# Side-chain changes in an antibody Fv modelled against a cyanobacterial plasmid stabilization protein

The site on this plasmid stabilization protein from Cyanophyceae posed a problem of mixed chemistry. Its helices and strands placed aliphatic and aromatic side chains among acidic and basic ones, so a binder had to cover nonpolar surface while accommodating charges of both signs.

Target sequence: MQVEFRKTFKQDLRDIKDRKVLERIRAAIEEVENASSLLSVANVKSIQGHVGYYRIRIGDFRLGLYLDKSVVAFVRVLHRKEMYRYFP

Starting Fv: VH: EVQLQQSGPELVKPGASVKISCKASGYDFNGIAMNWMKQSPEKSLEWIGEIEPDDGETTDNQKFKAKATLTVDKSSSTAYMQLKSLTSEDSAVYYCARGAFSYWGQGTSVTVSS VL: DIVLTQSPASLAVSLGQRATISCRASESVELQFLNFLQWYQQKPGQPPKVLIYATSKLYSGVPARFSGSGSGTDFSLNIHPVEEDDIAMYFCQQGVVLPKTFGGGTKLEIK

The predicted pose of the binder on its target:
Amino acid sequence: MQVEFRKTFKQDLRDIKDRKVLERIRAAIEEVENASSLLSVANVKSIQGHVGYYRIRIGDFRLGLYLDKSVVAFVRVLHRKEMYRYFP
Amino acid sequence: EVQLQQSGPELVKPGASVKISCKASGYDFNGIAMNWMKQSPEKSLEWIGEIEPDDGETTDNQKFKAKATLTVDKSSSTAYMQLKSLTSEDSAVYYCARGAFSYWGQGTSVTVSS
Amino acid sequence: DIVLTQSPASLAVSLGQRATISCRASESVELQFLNFLQWYQQKPGQPPKVLIYATSKLYSGVPARFSGSGSGTDFSLNIHPVEEDDIAMYFCQQGVVLPKTFGGGTKLEIK
């Protein structure tokens, strides 16, 4: 699938220091790029009450996604506790 | 399919204002930021700024902050850029582009004649 | 502001040969594991079209004869084999440091 990176995602990504988490984020981005459907990606779930919004679990972190037809925007990457407060 | 349809060419006098429209279709307008670019006659590209349609929040290039005002009308899925106090330096083609510049409008030519 | 310096300003290449366009950034465009440098093609009378995102990732629907490489401050766009349809202006662009900035452009011609 085609991907895009939002300003908020870039800001969140800049603050992550854990190299293992960063490698897993990189792998998740590549998995989304290679997928034909977002729901086929490991650890993906839709967000209740928010059409087009999804999240991917990466340990204690969450990737916040928005799907518009065939383009997936990476919107946030936050600790799971912060995700509920700031995403969508 | 994603389409960005811009308003037509503008021929204006120095000191006037112009408002360029960019009507979006084929995607959720509120989910993706809209960017504006200036391309001068010598083909250099400059980013003017971007606007988030859902709350109207802008991020502006400081160079254009006094020149350009970005707005949206969510009900018509249309972004606007107003250019004011026009001079010959503002004569250019102006583009809208969504998100990471994956889709661009056809461009709007602005000519400021003295 | 990050200044992107493209070279050459103009390039003439025979059909079937390789064209290489360079883009040098005044500061790193790296953000963690990503280098946020894009390449665009602009034909006369048309808006730019994206070719490459994140340095080397081919945008959907772009021919495989386009490729990108580089890291940090030094980047290249490669076109091999060059075809008639590739006559255009080419621009690099960064969006990691505001304001977003473009290179000055490279004109590709066939000779």
């Amino acid at each position: 699938m085609q991907v895009e990176f939002r300003k908020t995602f870039k800001q969140d990504l800049r603050d992550i220091k854990d190299r293992k988490v960063l490698e897993r984020i990189r792998a998740a981005i590549e998995e989304v790029e290679n997928a034909s459907s977002l729901l086929s990606v490991a650890n993906v779930k839709s967000i209740q009450g928010h059409v087009g919004y999804y999240r991917i679990r990466i340990g204690d972190f969450r990737l916040g996604l928005y799907l518009d037809k065939s383009v997936v925007a990476f919107v946030r990457v936050l600790h799971r506790k912060e995700m509920y407060r700031y995403f969508p | 399919e994603v389409q960005l349809q811009q308003s037509g060419p503008e021929l204006v006098k120095p000191g006037a204002s112009v408002k360029i429209s960019c009507k979006a279709s084929g995607y959720d307008f509120n989910g993706i930021a809209m960017n504006w670019m200036k391309q001068s006659p010598e083909k250099s590209l400059e980013w003017i700024g971007e606007i988030e349609p859902d709350d109207g929040e802008t991020t502006d290039n400081q160079k254009f902050k006094a020149k350009a005002t970005l707005t949206v009308d969510k009900s018509s899925s249309t972004a606007y850029m107003q250019l004011k106090s026009l001079t010959s330096e503002d004569s250019a083609v102006y583009y809208c582009a969504r998100g990471a510049f994956s889709y661009w409008g056809q461009g709007t030519s602005v000519t400021v004649s003295s | 502001d990050i200044v992107l310096t493209q070279s050459p300003a103009s390039l003439a290449v025979s059909l079937g040969q390789r064209a290489t366009i360079s883009c040098r950034a005044s500061e790193s465009v790296e953000l963690q594991f990503l280098n946020f440098l894009q390449w665009y093609q602009q034909k006369p009378g048309q808006p730019p079209k994206v070719l490459i995102y994140a340095t080397s990732k081919l945008y959907s629907g772009v021919p495989a004869r386009f490729s990108g490489s580089g890291s940090g401050t030094d980047f290249s766009l490669n076109i091999h084999p060059v075809e008639e349809d590739d006559i255009a202006m080419y621009f690099c662009q960064q969006g990691v440091v505001l304001p977003k900035t473009f290179g000055g452009g490279t004109k590709l011609e066939i000779k």

The structures and binding effects described here, however credible, were computed and not measured. Each candidate carried one change and was compared with the parent sequence, the best design up to that point. Residues were numbered sequentially along each chain, not by an antibody convention.

## 1. Light-chain F33L

Of the parent sequence and the light-chain F33L variant, the better predicted binder was the parent. In CDR-L1, Phe33 had lain against a largely nonpolar helical patch formed by target Leu13, Leu22, Ile25, Arg26 and Ile29. Leucine reached only Arg19 and Leu22. Neighbouring contacts rearranged, and light-chain Gly95 lost its backbone hydrogen bond to target Lys10. The smaller side chain apparently could not cover the patch as the ring had.

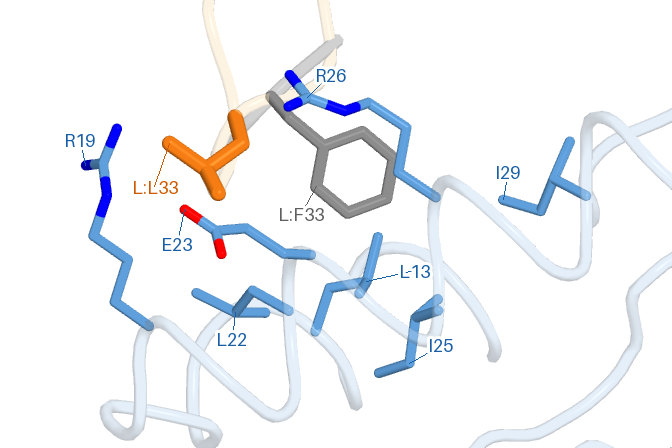
Light-chain F33L near target Leu13, Leu22, Ile25, Arg26 and Ile29, with the old side chain in gray, the new one in orange and target residues in blue. The close-ups each come from a single predicted structure, whose polar contacts are dashed; the text counts only contacts that most of the models share.

## 2. Light-chain Y59F

Light-chain Y59F was predicted to be harmful to binding. Either ring at this CDR-L2 position rested against target Gln2, although in the variant light-chain Tyr53 lost contact with target Phe5. No hydrogen bond had been seen for the deleted hydroxyl, so the local contacts did not readily explain the result.

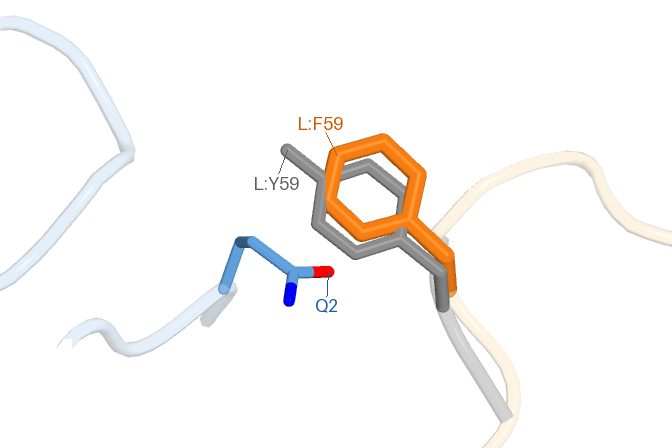
Light-chain Y59F beside target Gln2.

## 3. Heavy-chain I32F

The computed affinity of the heavy-chain I32F variant seemed higher than that of the parent sequence. Ile32, in CDR-H1, had only grazed target Arg6 and Asp68, whereas phenylalanine packed against Tyr66 and Asp68. The larger ring probably filled space over these strand residues, outweighing a lost contact between light-chain Leu31 and target Leu13. The change was carried forward.

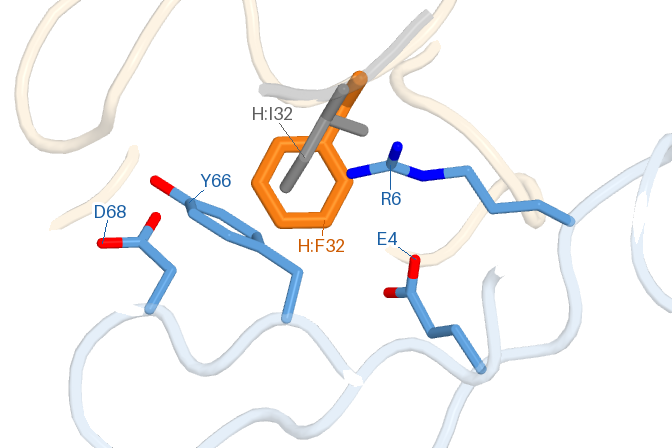
Heavy-chain I32F with target Glu4, Arg6, Tyr66 and Asp68.

## 4. Light-chain K100Y

The light-chain K100Y variant was predicted to bind more strongly than the parent sequence. Lys100, in CDR-L3, had made no persistent contact with the target, and tyrosine only brushed target Lys7 and Lys10. Such light contact explained little, but removing a positive charge near two lysines may have eased repulsion. The change joined I32F in the parent sequence.

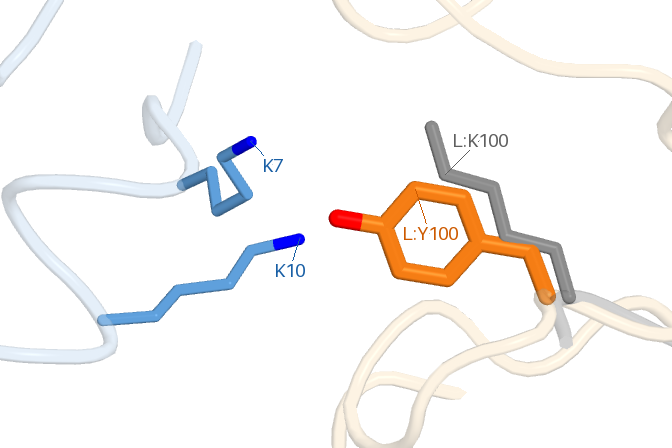
Light-chain K100Y near target Lys7 and Lys10.

## 5. Heavy-chain Y103V

With heavy-chain Y103V, modelled binding held steady. The CDR-H3 tyrosine had made a glancing contact with target Val71, which valine did not retain, and heavy-chain Arg98 lost its salt bridge to target Asp68. Neither interaction appeared essential in this setting. The change was not kept.

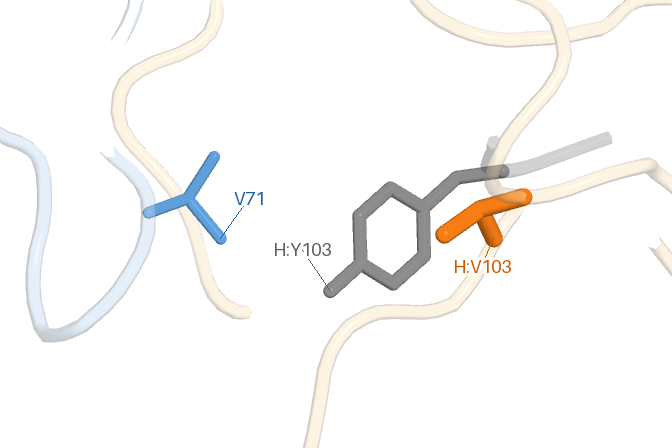
Heavy-chain Y103V near target Val71.

## 6. Heavy-chain D28I

Between the parent sequence and the heavy-chain D28I variant, neither was clearly the better predicted binder. Asp28, in CDR-H1, had hydrogen-bonded to target Tyr66, while isoleucine only skimmed Tyr66 and Asp68. The bond may have been worth little because water could take its place. Asp28 was retained.

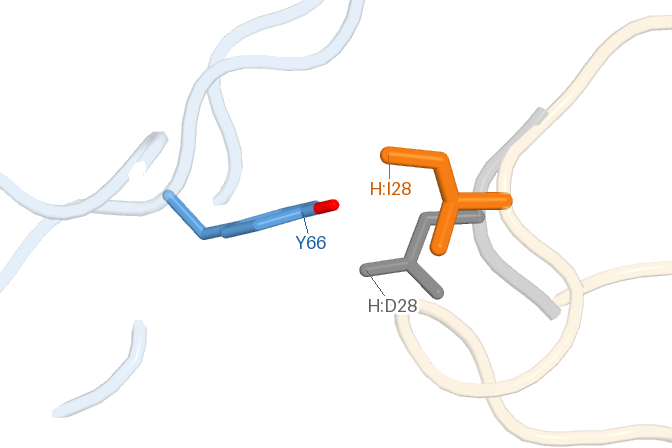
Heavy-chain D28I beside target Tyr66.

## 7. Heavy-chain E50W

Heavy-chain E50W was detrimental to predicted binding. Glu50, in CDR-H2, had formed a salt bridge with target Lys7. Tryptophan lay against the same lysine but could not neutralize it, suggesting that a counter-charge served this residue better than added bulk.

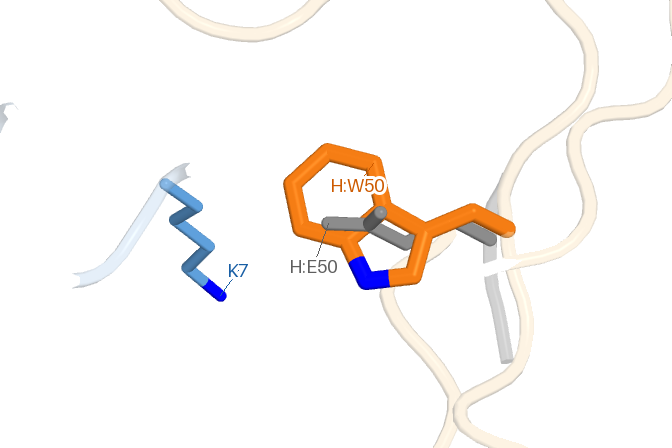
Heavy-chain E50W beside target Lys7.

## 8. Light-chain Y53F

Relative to the parent sequence, the light-chain Y53F variant appeared to have lower computed affinity. This framework tyrosine had packed against target Phe5 and hydrogen-bonded to Glu33. Phenylalanine lost both interactions and lay against Gln2 and Val3 instead. The hydroxyl probably provided both a partner for the carboxylate and a tether that positioned the ring.

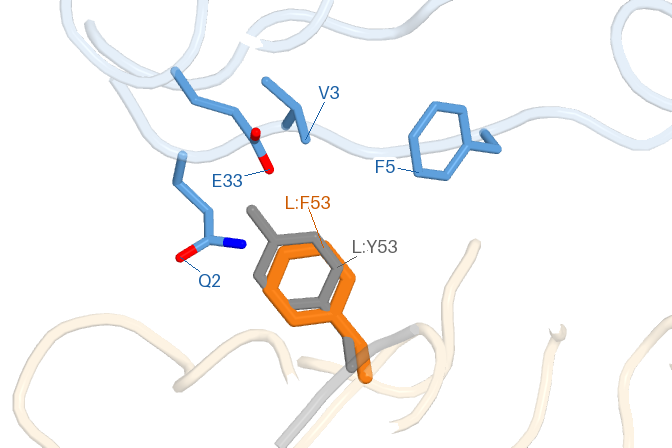
Light-chain Y53F among target Gln2, Val3, Phe5 and Glu33.

## 9. Light-chain F36Y

The light-chain F36Y variant was expected to bind less strongly than the parent sequence. Phe36, in CDR-L1, had contacted both target Phe5 and Lys10. Tyrosine kept only Phe5, although light-chain Leu34 gained a contact with target Leu13. The added hydroxyl found no hydrogen-bonding partner on the target and may have been awkward to fit in this closely packed region.

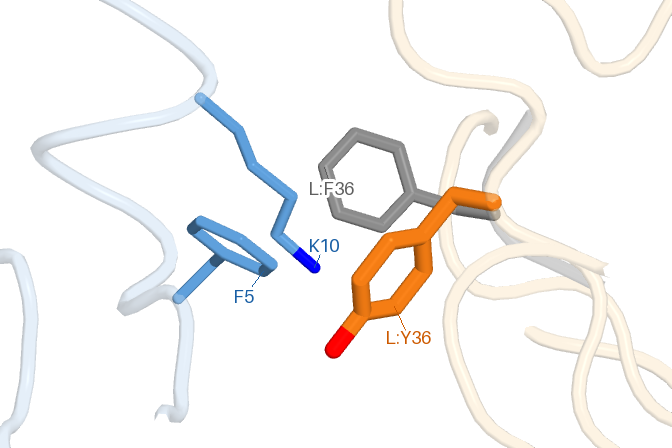
Light-chain F36Y with target Phe5 and Lys10.

## 10. Light-chain K57L

With light-chain K57L, predicted binding weakened greatly. Lys57, in CDR-L2, had both lain against target Glu33 and formed a salt bridge with it. Leucine preserved only the packing. Light-chain Tyr53 also lost contact with target Phe5, as did light-chain Ser60 its packing on target Gln2. Covering the carboxylate without balancing its charge was the likely cost.

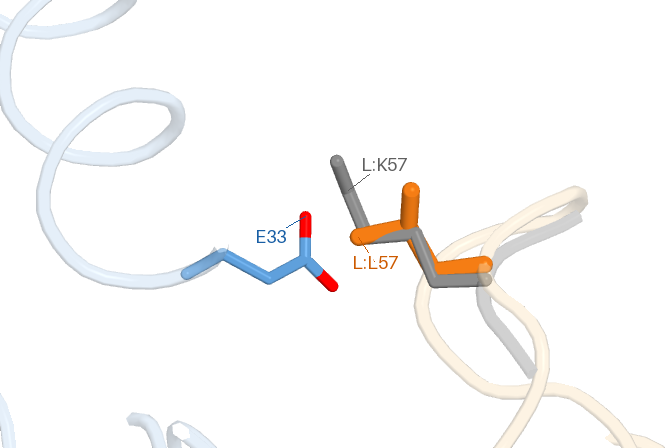
Light-chain K57L beside target Glu33.

## 11. Heavy-chain G31E

Of the parent sequence and the heavy-chain G31E variant, the variant was the better binder by prediction. Gly31, in CDR-H1, had offered only a backbone hydrogen bond to target Arg6. Glutamate preserved it, added a hydrogen bond to target Tyr53, and packed against that residue and Tyr66.

These gains apparently outweighed three hydrogen bonds lost elsewhere: from the heavy-chain Gly26 backbone to target Lys69, from heavy-chain Asp28 to target Tyr66, and from the light-chain Val96 backbone to target Arg14. The change was carried forward with I32F and K100Y.

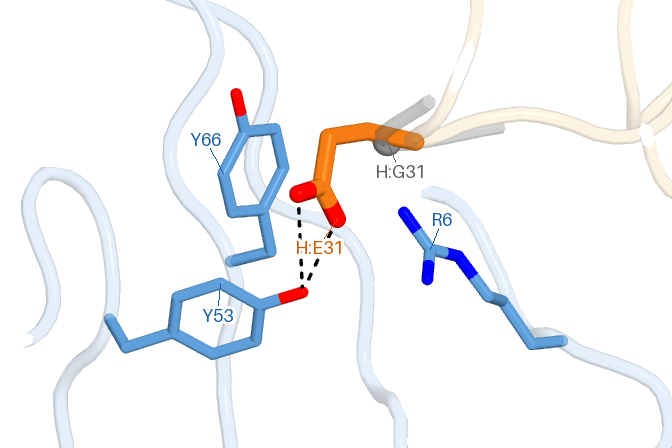
Heavy-chain G31E with target Arg6, Tyr53 and Tyr66.

## 12. Heavy-chain G26S

Heavy-chain G26S was essentially inconsequential for modelled binding. Gly26, in CDR-H1, no longer had a lasting target contact, and serine restored the backbone hydrogen bond to target Lys69. A peripheral bond to a flexible lysine presumably added little, and the change was set aside.

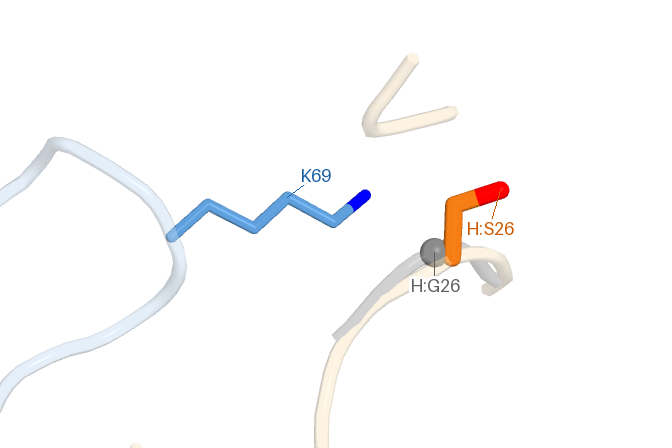
Heavy-chain G26S near target Lys69.

## 13. Light-chain Y59A

The predicted affinity of the light-chain Y59A variant seemed lower than that of the parent sequence. Alanine scarcely reached target Gln2, on which the tyrosine ring had rested, and a new hydrogen bond from light-chain Ser60 to that glutamine did not compensate. Since phenylalanine had also fared worse, lost ring packing could not be the whole account of this position. The intact phenol appeared to matter.

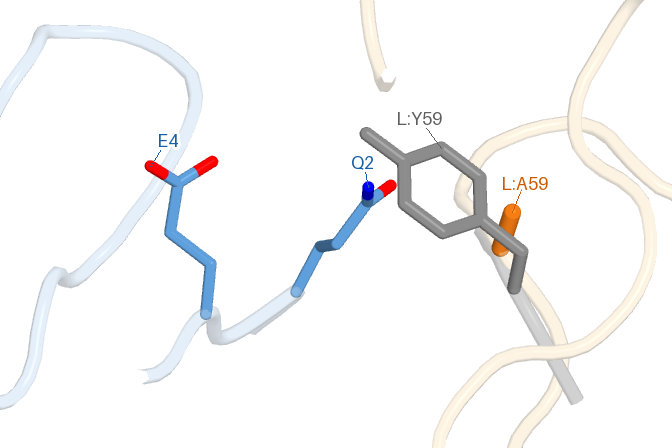
Light-chain Y59A near target Gln2 and Glu4.

## 14. Heavy-chain A100S

The heavy-chain A100S variant was computed to bind about as strongly as the parent sequence. Both residues at this CDR-H3 position packed against target Glu4, and serine added a hydrogen bond to the backbone of target Phe5. That bond may only have repaid the cost of removing water from the hydroxyl. Alanine was retained.

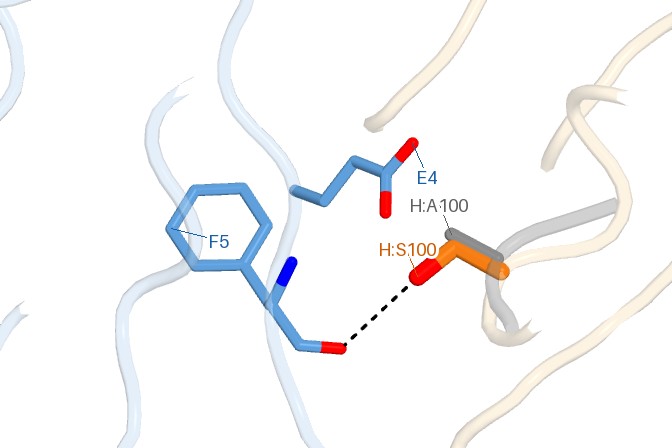
Heavy-chain A100S with target Glu4 and Phe5.

## 15. Light-chain K57R

With light-chain K57R, predicted binding stayed about level. Arginine reproduced both the packing and the salt bridge that lysine had made with target Glu33. Set against the large penalty for leucine, this suggested that the position needed a positive charge but tolerated either basic side chain. Lysine remained in the parent sequence.

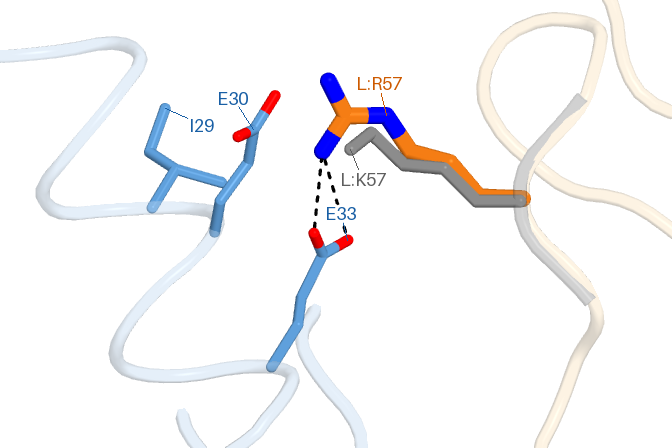
Light-chain K57R near target Ile29, Glu30 and Glu33.

## 16. Light-chain L98E

Neither the parent sequence nor the light-chain L98E variant emerged as the better predicted binder. Leu98, in CDR-L3, had no sustained contact with the target, whereas glutamate formed a salt bridge with target Lys7. That lysine was already paired with heavy-chain Glu50, so a second carboxylate may have been redundant. The change was not adopted.

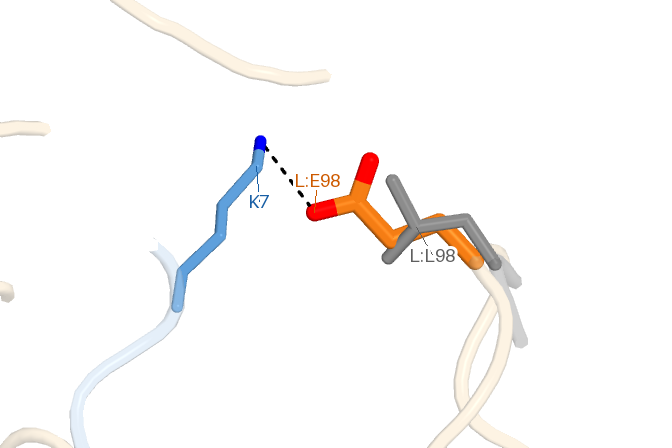
Light-chain L98E beside target Lys7.

## 17. Light-chain Y53D

Light-chain Y53D was unfavorable for computed binding. Tyrosine had covered target Val3 and Phe5 and hydrogen-bonded to Glu33, but aspartate made only a faint contact with Val3. Light-chain Ser60 also ceased to pack on target Gln2. Aspartate was probably too short, and its charge ill suited to a neighbouring glutamate. With Y53F, this implied a need for both ring and hydroxyl.

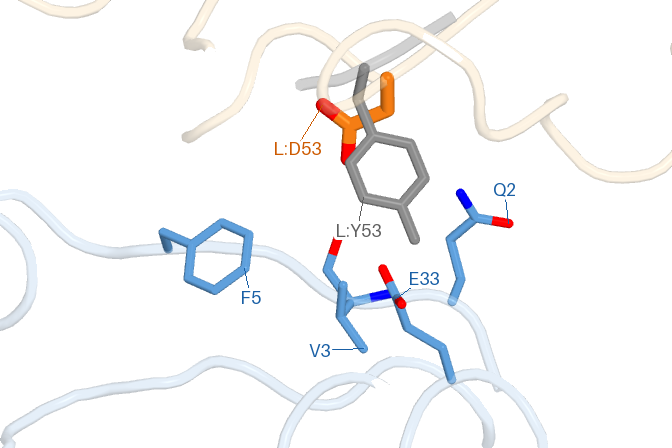
Light-chain Y53D among target Gln2, Val3, Phe5 and Glu33.

## Final design and requirements of the site

The best design combined heavy-chain G31E and I32F with light-chain K100Y. Its interface was modelled with confidence, and it was predicted to bind far better than the starting Fv.

Final Fv: VH: EVQLQQSGPELVKPGASVKISCKASGYDFNEFAMNWMKQSPEKSLEWIGEIEPDDGETTDNQKFKAKATLTVDKSSSTAYMQLKSLTSEDSAVYYCARGAFSYWGQGTSVTVSS VL: DIVLTQSPASLAVSLGQRATISCRASESVELQFLNFLQWYQQKPGQPPKVLIYATSKLYSGVPARFSGSGSGTDFSLNIHPVEEDDIAMYFCQQGVVLPYTFGGGTKLEIK

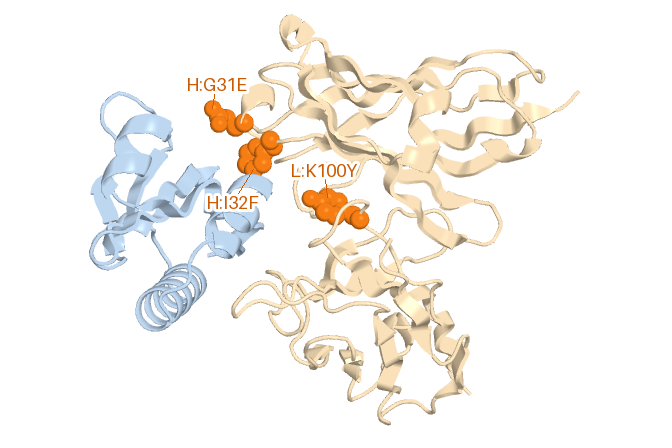
The final complex, with the target in pale blue, the binder in pale orange and side chains that differ from the start as orange spheres.

On the light chain, the predictions favored aromatic cover for the target's nonpolar surface: Phe33 on the helical patch around Leu22 and Ile25, and Phe36 against Phe5 and Lys10. They favored tyrosine at light-chain positions 53 and 59, and lysine or arginine at position 57 opposite target Glu33, where loss of the charge was the most costly change. An uncharged tyrosine was preferred to lysine at light-chain position 100, near target Lys7 and Lys10.

On the heavy chain, they favored glutamate at position 31 and phenylalanine at position 32 to engage target Tyr53, Tyr66 and Asp68, together with Glu50 opposite target Lys7. Heavy-chain Arg98 and Ser102 at target Glu4, and light-chain Leu31 and Gln32 around target Leu13, also contributed contacts but were never varied.

The predictions argued against shrinking the contacting light-chain rings, interchanging phenylalanine and tyrosine at the positions tested, and replacing the charged partners of target Glu33 or Lys7 with nonpolar residues. An added hydrogen bond or a second salt bridge did not by itself improve predicted binding, and the strongest designs instead paired closer packing with complementary charge.